The binder, an antibody Fv, covered a patch of strands, loops and an adjoining helix on a Winkia protein containing a putative pyridoxamine 5'-phosphate oxidase domain. This surface mixed aliphatic side chains with charged and polar ones. All structures and binding effects described here were predicted by computation, and none was measured.

Target sequence: MSIPVPFTSLAQVLKNYNSATLITLREGGFAKVMTVDPILKGGKILVANPRQSIKQNVAANNHVTLLWQPLQRHGWTLIVDGYGTIVADLLEIQMHSGMLHRPRAHGDGPAATVY

Starting Fv: VH: EVQLVESGGGLVQPGGSLRLSCAASGFTYEFDSNHWVRQSPGKGLEWVARIFILDGDTRYADSVKGRFTISADTSKNTAYLQMNSLRAEDTAIYYCSRYVFDSFELDAYWGQGTLVTVSS VL: DIQMTQSPILLSASVGDRVTITCRASQDIYKGLAWYQQRTNGSPRLLIYSANTLESGVPSRFSGSRSGTDFTLTISSLQPEDIADYYCQQIFSTPYTFGAGTKVEIK

Folding the sequences together gives this model.
């Protein structure tokens, strides 16, 4: 089950979430997966002070994914794909797409935030 | 408008200490970093340290590790550079620089610098 | 540490000339390079970041380019107010090292 989330709704949707998981792509290996606390500013998603390995991944391949797990059992996972840019100690992410997702088997969980 | 004003420079003997301040005026930004960059005659610009304001993460040039400490007081919108065990080679103009991300560009602000002289 | 080799050290040119300053990084820094201008008795001023992104308020005669680890600052038509020292800085990996600088003067 998937519900599209535009960038304009993201701030309100995020009120129901905590830390995100940032996924970046390594050349020839497993993805790099790290907990981050992104904020929204100026039409973009910002990640503070990324580790050097994240900088290298994003600089070589700008495709990134942010994932927020639901706070409640069988809630909705927020998934955002975007394009990352490294500027000094910042990772900025231009949102490409966003969605709320959960498997049909979790349909007994709480309703999605309507926006 | 953001302005940066350095203070605390002066003459000090080798082995002495100084604390530099970098007072910012304007909005407090969460996603910015404060840098110290020094310039000595004949050597040009040398990056010294930075602190990322949001999480307090610090990084240092090898030449100052263990002797200098960068810090920030967000309530005063001020960054500091505590310089201990000063050496003659630390003699320089010390600039404070602040990198601020807004929605469309990186903004970089620089103070006017404060002179530190380490001499017997 | 990443070394930034900047050249030339001194550049003399006439008003209206095309001026080119180069920096070479000792390892890949991708687009993590900034260019600064410093006039006599002044503080550094950011001209370009991310290798080729012009800072707001910087004249369009300034431009930057990248080819691998080689970076170039170009002034398409040198003006008297462009007399200054110019520095590159890599901002990809701490310590954020500077090039040695280029003094630009009018002949």
């Amino acid at each position: 089950m998937s519900i599209p989330v535009p960038f304009t709704s993201l701030a309100q949707v995020l009120k129901n979430y905590n830390s995100a998981t940032l996924i970046t792509l390594r050349e020839g290996g497993f993805a790099k997966v790290m907990t981050v606390d992104p904020i929204l500013k100026g039409g973009k998603i910002l990640v503070a002070n990324p580790r050097q390995s994240i900088k290298q991944n994003v600089a070589a391949n700008n495709h990134v994914t942010l994932l927020w797990q639901p706070l409640q059992r069988h809630g909705w996972t927020l998934i955002v794909d975007g394009y990352g840019t490294i500027v000094a100690d910042l990772l900025e992410i231009q949102m490409h797409s966003g969605m709320l997702h959960r498997p049909r088997a979790h349909g007994d969980g709480p309703a999605a935030t309507v926006y | 408008e953001v302005q940066l004003v350095e203070s605390g420079g002066g003459l000090v003997q080798p082995g002495g200490s100084l604390r530099l301040s970098c007072a910012a005026s304007g909005f407090t930004y969460e996603f910015d970093s404060n840098h110290w960059v020094r310039q000595s005659p004949g050597k040009g610009l040398e990056w010294v340290a930075r602190i990322f304001i949001l999480d307090g993460d610090t990084r240092y040039a090898d030449s100052v590790k263990g002797r200098f400490t960068i810090s920030a007081d967000t309530s005063k919108n001020t960054a500091y550079l505590q310089m201990n065990s000063l050496r003659a080679e630390d003699t320089a103009i010390y600039y404070c620089s602040r990198y601020v991300f807004d929605s469309f560009e990186l903004d970089a602000y620089w103070g006017q610098g404060t002179l530190v002289t380490v001499s017997s | 540490d990443i070394q930034m080799t900047q050249s030339p050290i001194l550049l003399s040119a006439s008003v209206g000339d095309r001026v080119t300053i180069t920096c070479r990084a000792s390892q890949d820094i991708y687009k993590g390079l900034a260019w600064y201008q410093q006039r006599t008795n002044g503080s550094p001023r950011l001209l370009i970041y991310s290798a080729n992104t012009l800072e707001s308020g910087v004249p369009s005669r300034f431009s930057g380019s990248r080819s691998g680890t080689d970076f170039t600052l170009t002034i398409s038509s040198l003006q008297p107010e462009d007399i200054a020292d110019y520095y590159c800085q890599q901002i990809f990996s701490t310590p954020y090292t500077f090039g040695a600088g280029t003094k630009v003067e009018i002949k």

Numbering runs sequentially along each chain, and residues without a heavy-chain or light-chain label belong to the target. Each variant was built on and compared with the template, the best design up to that point, beginning with the starting Fv.

The first variant combined heavy-chain Asp57→Asn / light-chain Tyr96→Lys. The aspartate had hydrogen-bonded to target Asn49, and the tyrosine to target Lys55 and Asp89. Predicted affinity was lower. The new asparagine touched Asn49 without a hydrogen bond, while the new lysine formed a salt bridge with Asp89 but sat close to Lys55. Lost hydrogen bonds and like-charge repulsion probably outweighed the added ion pair.

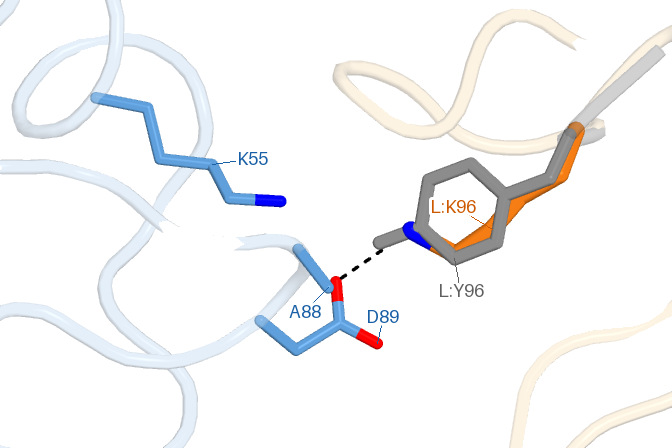
Light-chain Tyr96→Lys beside Lys55, Ala88 and Asp89, with the old side chain in gray, the new one in orange and target residues in blue. In every panel, a dashed line is a polar contact in that particular model; only those that persist from model to model count as bonds in the text.

Heavy-chain Phe52→Tyr / Asp55→Ile altered CDR-H2, where the phenylalanine had rested against Ala48, Asn49, Asp89 and Leu90 and the aspartate had hydrogen-bonded to Asn49. The modelled interface deteriorated sharply, and the Fv could not be placed reliably. Isoleucine's side chain cannot hydrogen-bond, and the added hydroxyl may have been hard to accommodate.

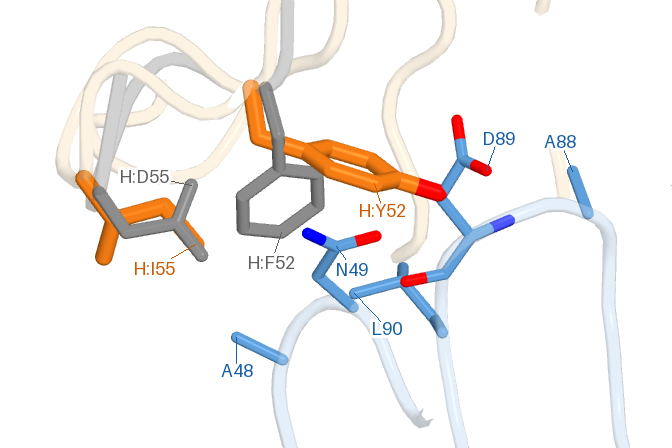
Heavy-chain Phe52→Tyr / Asp55→Ile, laid onto the template's pose near target Ala48, Asn49, Asp89 and Leu90.

Heavy-chain Asp55→Tyr / Phe101→His came with light-chain Tyr30→Val. Besides the aspartate's bond to Asn49, this involved the CDR-H3 phenylalanine's packing against Leu46, Leu90 and Glu92 and the CDR-L1 tyrosine's contact with helical Ala59 and Ala60. The predicted effect was strongly negative. No dependable binding geometry emerged, so reduced nonpolar coverage of strands and helix was only a possible cause.

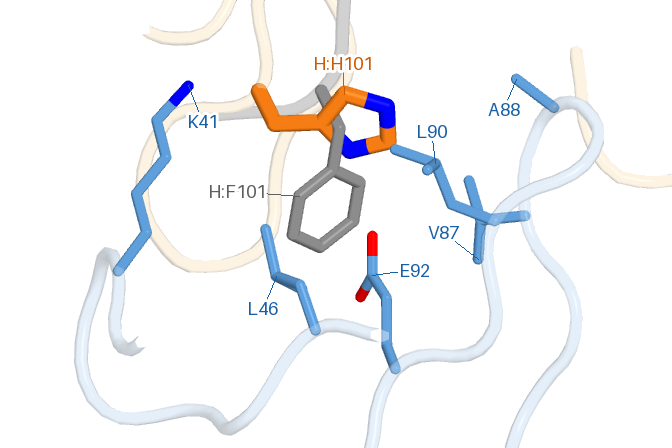
Heavy-chain Phe101→His among target Lys41, Leu46, Leu90 and Glu92.

Heavy-chain Phe52→Leu / Leu106→Pro replaced the ring beside Ala48 and Asn49 and a CDR-H3 leucine lying against Val87. The modelled interaction became much weaker, with the binder's position left uncertain. Leucine lacks the ring's flat face, and proline may have distorted the loop.

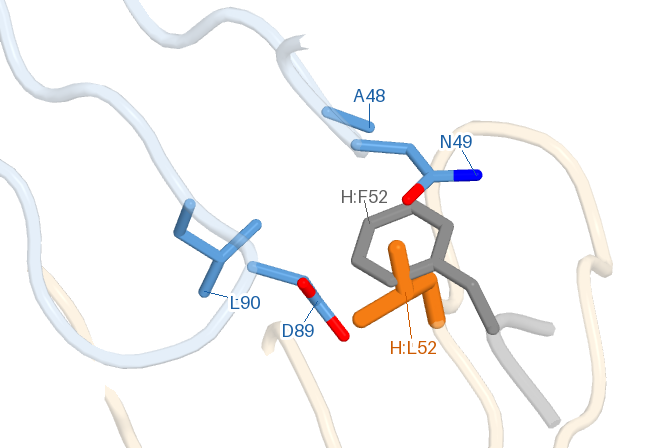
Heavy-chain Phe52→Leu with target Ala48, Asn49, Asp89 and Leu90.

Heavy-chain Asp55→Leu was joined by light-chain Tyr49→Trp / Ser93→Thr. The aspartate had bonded to Asn49, the framework tyrosine had contacted Val87, and the serine had grazed Gln52. Predicted affinity was far lower, and the new contacts could not be trusted. Either removing a polar partner of Asn49 or crowding Val87 could have contributed.

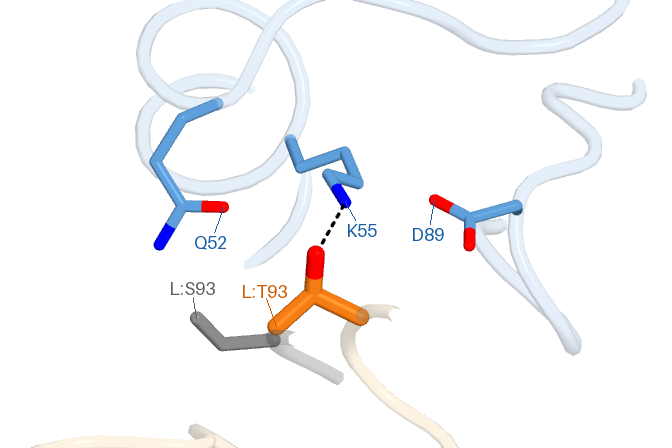
Light-chain Ser93→Thr near target Gln52, Lys55 and Asp89.

In heavy-chain Asp57→Trp / Tyr99→Phe / Phe101→Lys, the original residues had respectively engaged Asn49, Ala88 and the patch around Leu46 and Leu90. The modelled interface deteriorated severely, leaving no credible arrangement of the complex. A bulky ring at a polar contact and a charge at a largely nonpolar one were both plausible liabilities.

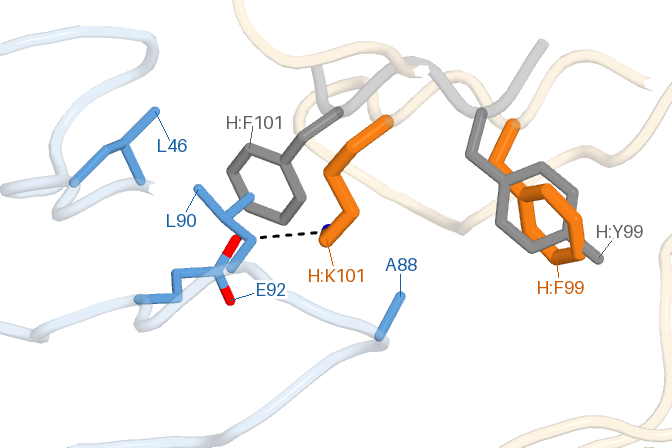
Heavy-chain Tyr99→Phe / Phe101→Lys with target Leu46, Ala88, Leu90 and Glu92.

Heavy-chain Ser103→Trp / light-chain Tyr96→Leu exchanged a serine that had just reached Gly42 and the tyrosine bonded to Lys55 and Asp89. This had a large negative predicted effect, and the binding mode was unresolved. Leucine could not supply the tyrosine's hydroxyl, and tryptophan may have been too large for its site.

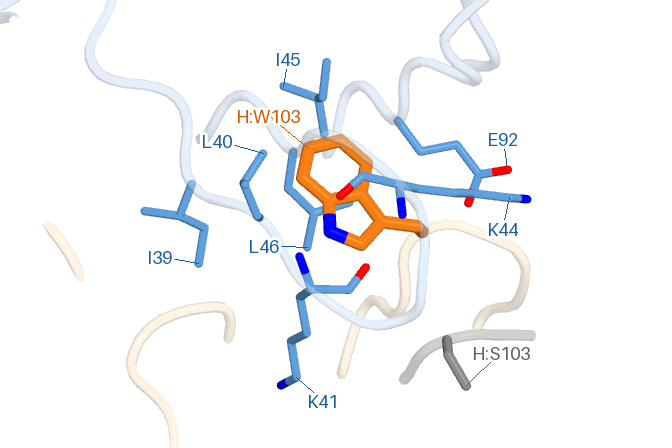
Heavy-chain Ser103→Trp, superimposed on the template's pose near target Lys41, Lys44, Leu46 and Glu92.

Heavy-chain Phe52→Ala / light-chain Ser93→Asp removed the ring spanning Ala48, Asn49, Asp89 and Leu90 and put a charge where serine had brushed Gln52. Predicted affinity fell steeply, and the Fv had no well-defined placement. A methyl group would probably have left much of the ring's space empty.

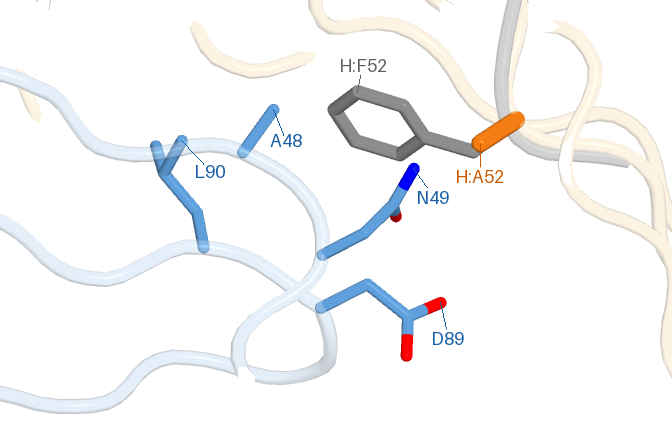
Heavy-chain Phe52→Ala facing target Ala48, Asn49, Asp89 and Leu90.

Heavy-chain Ser103→Pro / Phe104→Asp changed neighbors in CDR-H3. The serine had only skimmed Gly42, and the phenylalanine had made no consistent target contact. The modelled interface improved, and this variant became the template. Proline settled against Lys41, Gly42 and Leu46, while aspartate formed a salt bridge with Lys44 and a backbone hydrogen bond with Glu92. These gains apparently outweighed the like charge of Glu92 and some losses nearby: heavy-chain Phe52 left Leu90, and heavy-chain Phe101 gave up Leu46 and a backbone hydrogen bond with Lys41.

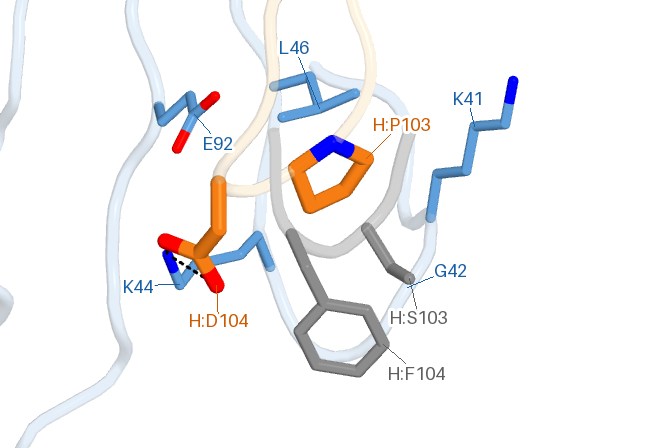
Heavy-chain Ser103→Pro / Phe104→Asp with target Lys41, Gly42, Lys44, Leu46 and Glu92.

Heavy-chain Asp55→Met / light-chain Tyr96→Phe took away the groups that had hydrogen-bonded to Asn49, Lys55 and Asp89. The modelled interaction was far weaker, with no reliable structure to inspect. Because phenylalanine kept the aromatic ring, the result suggested that polar groups mattered at one or both positions.

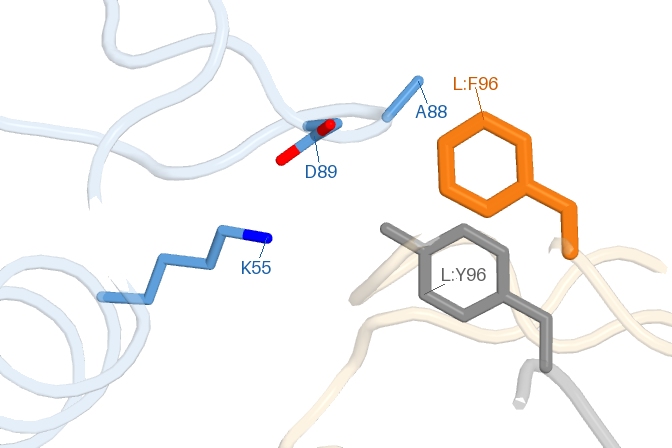
Light-chain Tyr96→Phe next to target Lys55, Ala88 and Asp89.

Heavy-chain Glu30→Phe / Pro103→Glu replaced a CDR-H1 glutamate in marginal contact with Ile39 and Lys41, along with the proline against Lys41, Gly42 and Leu46. Predicted affinity was essentially unchanged, and the template was kept. Neither new residue held a steady contact, but the heavy-chain rings adjusted: heavy-chain Phe31 reached Val47, heavy-chain Phe52 regained Leu90, and heavy-chain Phe101 traded Leu90 for Leu46. That repacking may have offset the loss of the proline's contacts.

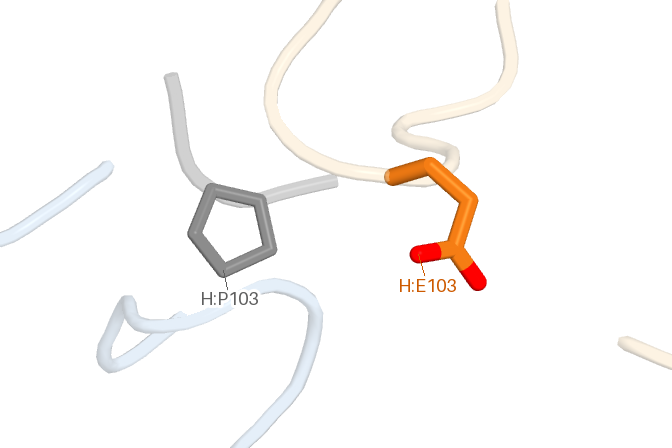
Heavy-chain Pro103→Glu, with the old binder laid onto the new pose and no target residue close enough to draw.

Heavy-chain Leu106→Ile / light-chain Ser50→Ala centered on Val87, which the leucine had pressed against and the serine had lightly touched. The predicted effect was negative. Isoleucine still met Val87, alanine made no lasting contact, and light-chain Tyr96 lost its packing against Asp89. These small differences did not clearly explain the decline.

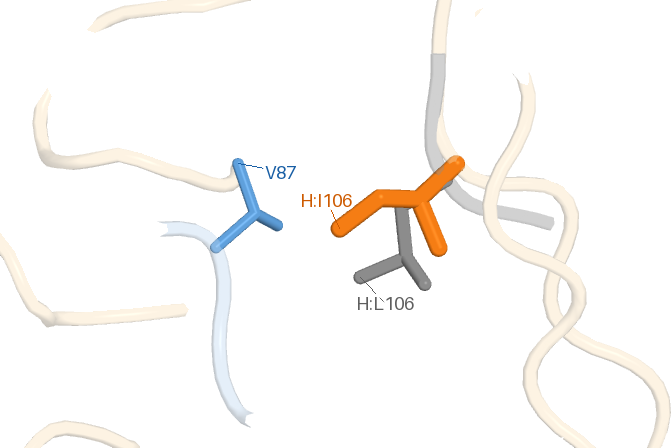
Heavy-chain Leu106→Ile beside target Val87.

Heavy-chain Phe31→Ile / Phe101→Tyr changed two rings. In the template, the first had covered Ile39, Leu46, Ala48 and Leu90, and the second had lain along Val87 through Leu90. Predicted affinity was higher, and both replacements were carried forward. Isoleucine kept Ile39, Leu46 and Leu90, suggesting that an aliphatic side chain sufficed on this aliphatic patch. Tyrosine lay against Ala88, Asp89 and Leu90 and hydrogen-bonded to the backbone of Asp89. That bond was a plausible source of the gain, although neither replacement was tested alone.

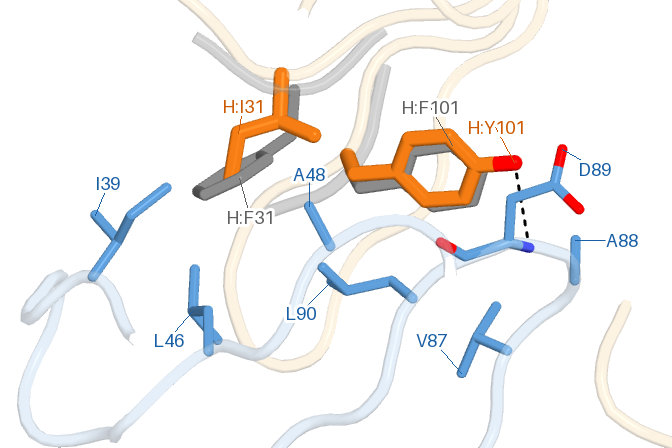
Heavy-chain Phe31→Ile / Phe101→Tyr among target Ile39, Leu46, Ala88, Asp89 and Leu90.

Heavy-chain Tyr101→Asn / Leu106→Ile replaced that tyrosine over Ala88, Asp89 and Leu90, and the leucine at Val87. The modelled interface deteriorated greatly. Asparagine touched Leu90 and hydrogen-bonded to Glu92 but left Ala88 and Asp89, while isoleucine stayed on Val87. Heavy-chain Asp102 also lost a salt bridge with Lys41, and heavy-chain Pro103 parted from Lys41 and Lys44. Removing the ring may have unsettled the loop, though the same isoleucine had also appeared in an earlier unfavorable variant.

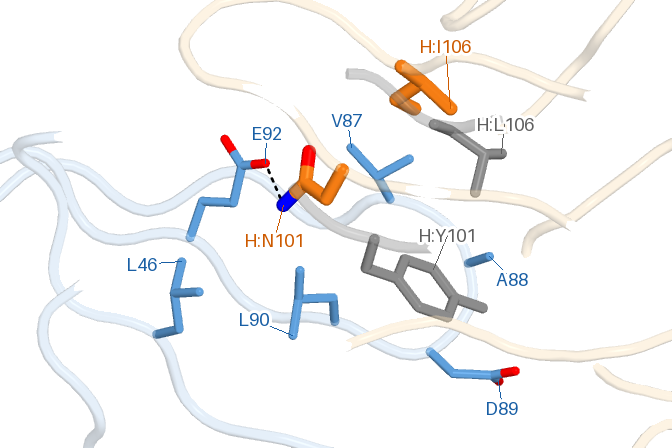
Heavy-chain Tyr101→Asn / Leu106→Ile with target Val87, Ala88, Asp89, Leu90 and Glu92.

Heavy-chain Asp102→Glu / Leu106→Phe accompanied light-chain Thr94→His. The aspartate had paired with Lys41, the leucine had contacted Val87, and the threonine had lacked a regular partner. The modelled interaction got stronger, making this the new template. Glutamate kept the salt bridge, phenylalanine kept Val87, and histidine only grazed Gln52 and Asp89. Light-chain Tyr96 gained Ala88, whereas heavy-chain Pro103 lost Leu46 and light-chain Tyr49 lost Val87. Longer reach toward Lys41 or fuller coverage of Val87 might have helped, but the contacts singled out no cause.

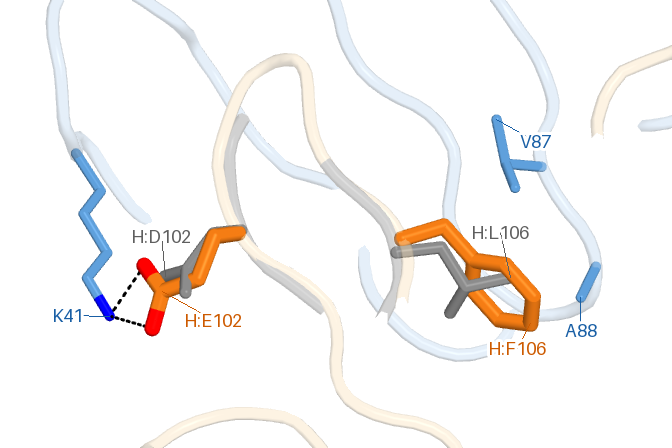
Heavy-chain Asp102→Glu / Leu106→Phe near target Lys41, Val87 and Ala88.

Heavy-chain Arg50→Met was combined with light-chain Ser50→Ile / Ile91→Val. The arginine had hydrogen-bonded to Asn49 and formed a salt bridge with Asp89, the serine had brushed Val87, and the isoleucine had rested on Ala88. The predicted effect was about neutral, so the template stood. Methionine scarcely reached Asp89, the new isoleucine packed against Val87, and valine retained Ala88, which light-chain Tyr96 no longer touched. Added nonpolar contact may have compensated for the arginine, or its bonds may have contributed little.

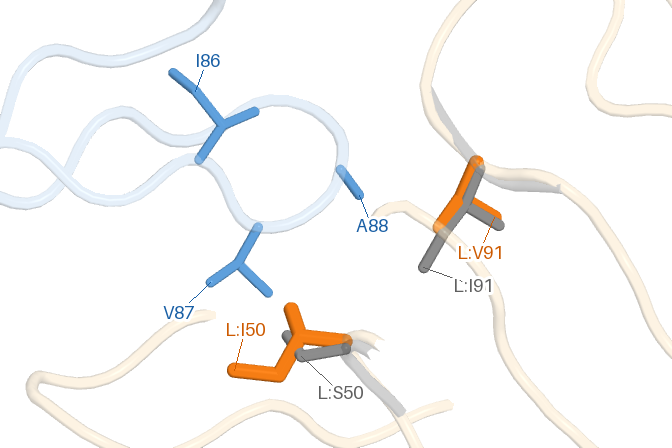
Light-chain Ser50→Ile / Ile91→Val alongside target Ile86, Val87 and Ala88.

The best design overall carried heavy-chain Phe31→Ile / Phe101→Tyr / Asp102→Glu / Ser103→Pro / Phe104→Asp / Leu106→Phe and light-chain Thr94→His. Its predicted affinity was far higher than that of the starting Fv, and its interface was modelled with confidence.

Final Fv: VH: EVQLVESGGGLVQPGGSLRLSCAASGFTYEIDSNHWVRQSPGKGLEWVARIFILDGDTRYADSVKGRFTISADTSKNTAYLQMNSLRAEDTAIYYCSRYVYEPDEFDAYWGQGTLVTVSS VL: DIQMTQSPILLSASVGDRVTITCRASQDIYKGLAWYQQRTNGSPRLLIYSANTLESGVPSRFSGSRSGTDFTLTISSLQPEDIADYYCQQIFSHPYTFGAGTKVEIK

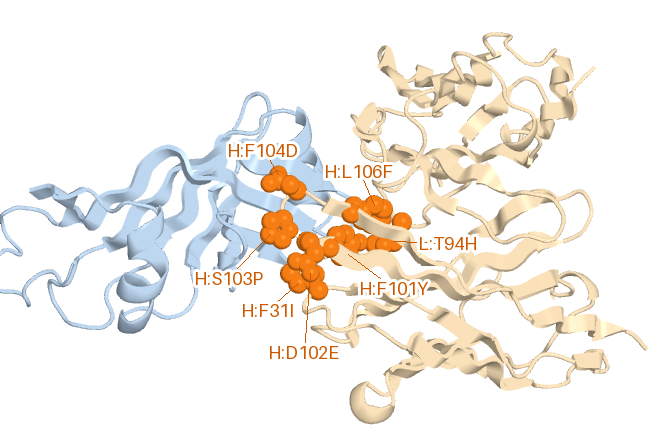
The whole final complex, with the target in pale blue, the binder in pale orange and side chains that differ from the start as orange spheres.

Taken together, the predictions favored nonpolar coverage of the target's strands and the loop around Ala88. Heavy-chain Ile31 covered Ile39, Leu46 and Leu90, heavy-chain Phe52 met Ala48 and Asn49, and heavy-chain Phe106 sat on Val87. Heavy-chain Tyr101 combined ring packing with a hydrogen bond to the Asp89 backbone, while light-chain Tyr30 and Phe92 covered the helix. At the lysine-bearing edge, the favored design presented acids: heavy-chain Glu30 and Glu102 toward target Lys41, and heavy-chain Asp104 toward target Lys44.

The predictions also favored keeping hydrogen-bonding side chains, namely heavy-chain Asp55 and Asp57 for target Asn49, and light-chain Tyr96 for the oppositely charged Lys55 and Asp89. Every variant that replaced any of these, or heavy-chain Phe52, fared worse. So did those with histidine, lysine or asparagine at heavy-chain position 101, or isoleucine or proline at heavy-chain position 106. Heavy-chain positions 30, 50 and 103 appeared more tolerant. Because replacements always came in groups, these preferences were better supported as combinations than as rules for single residues.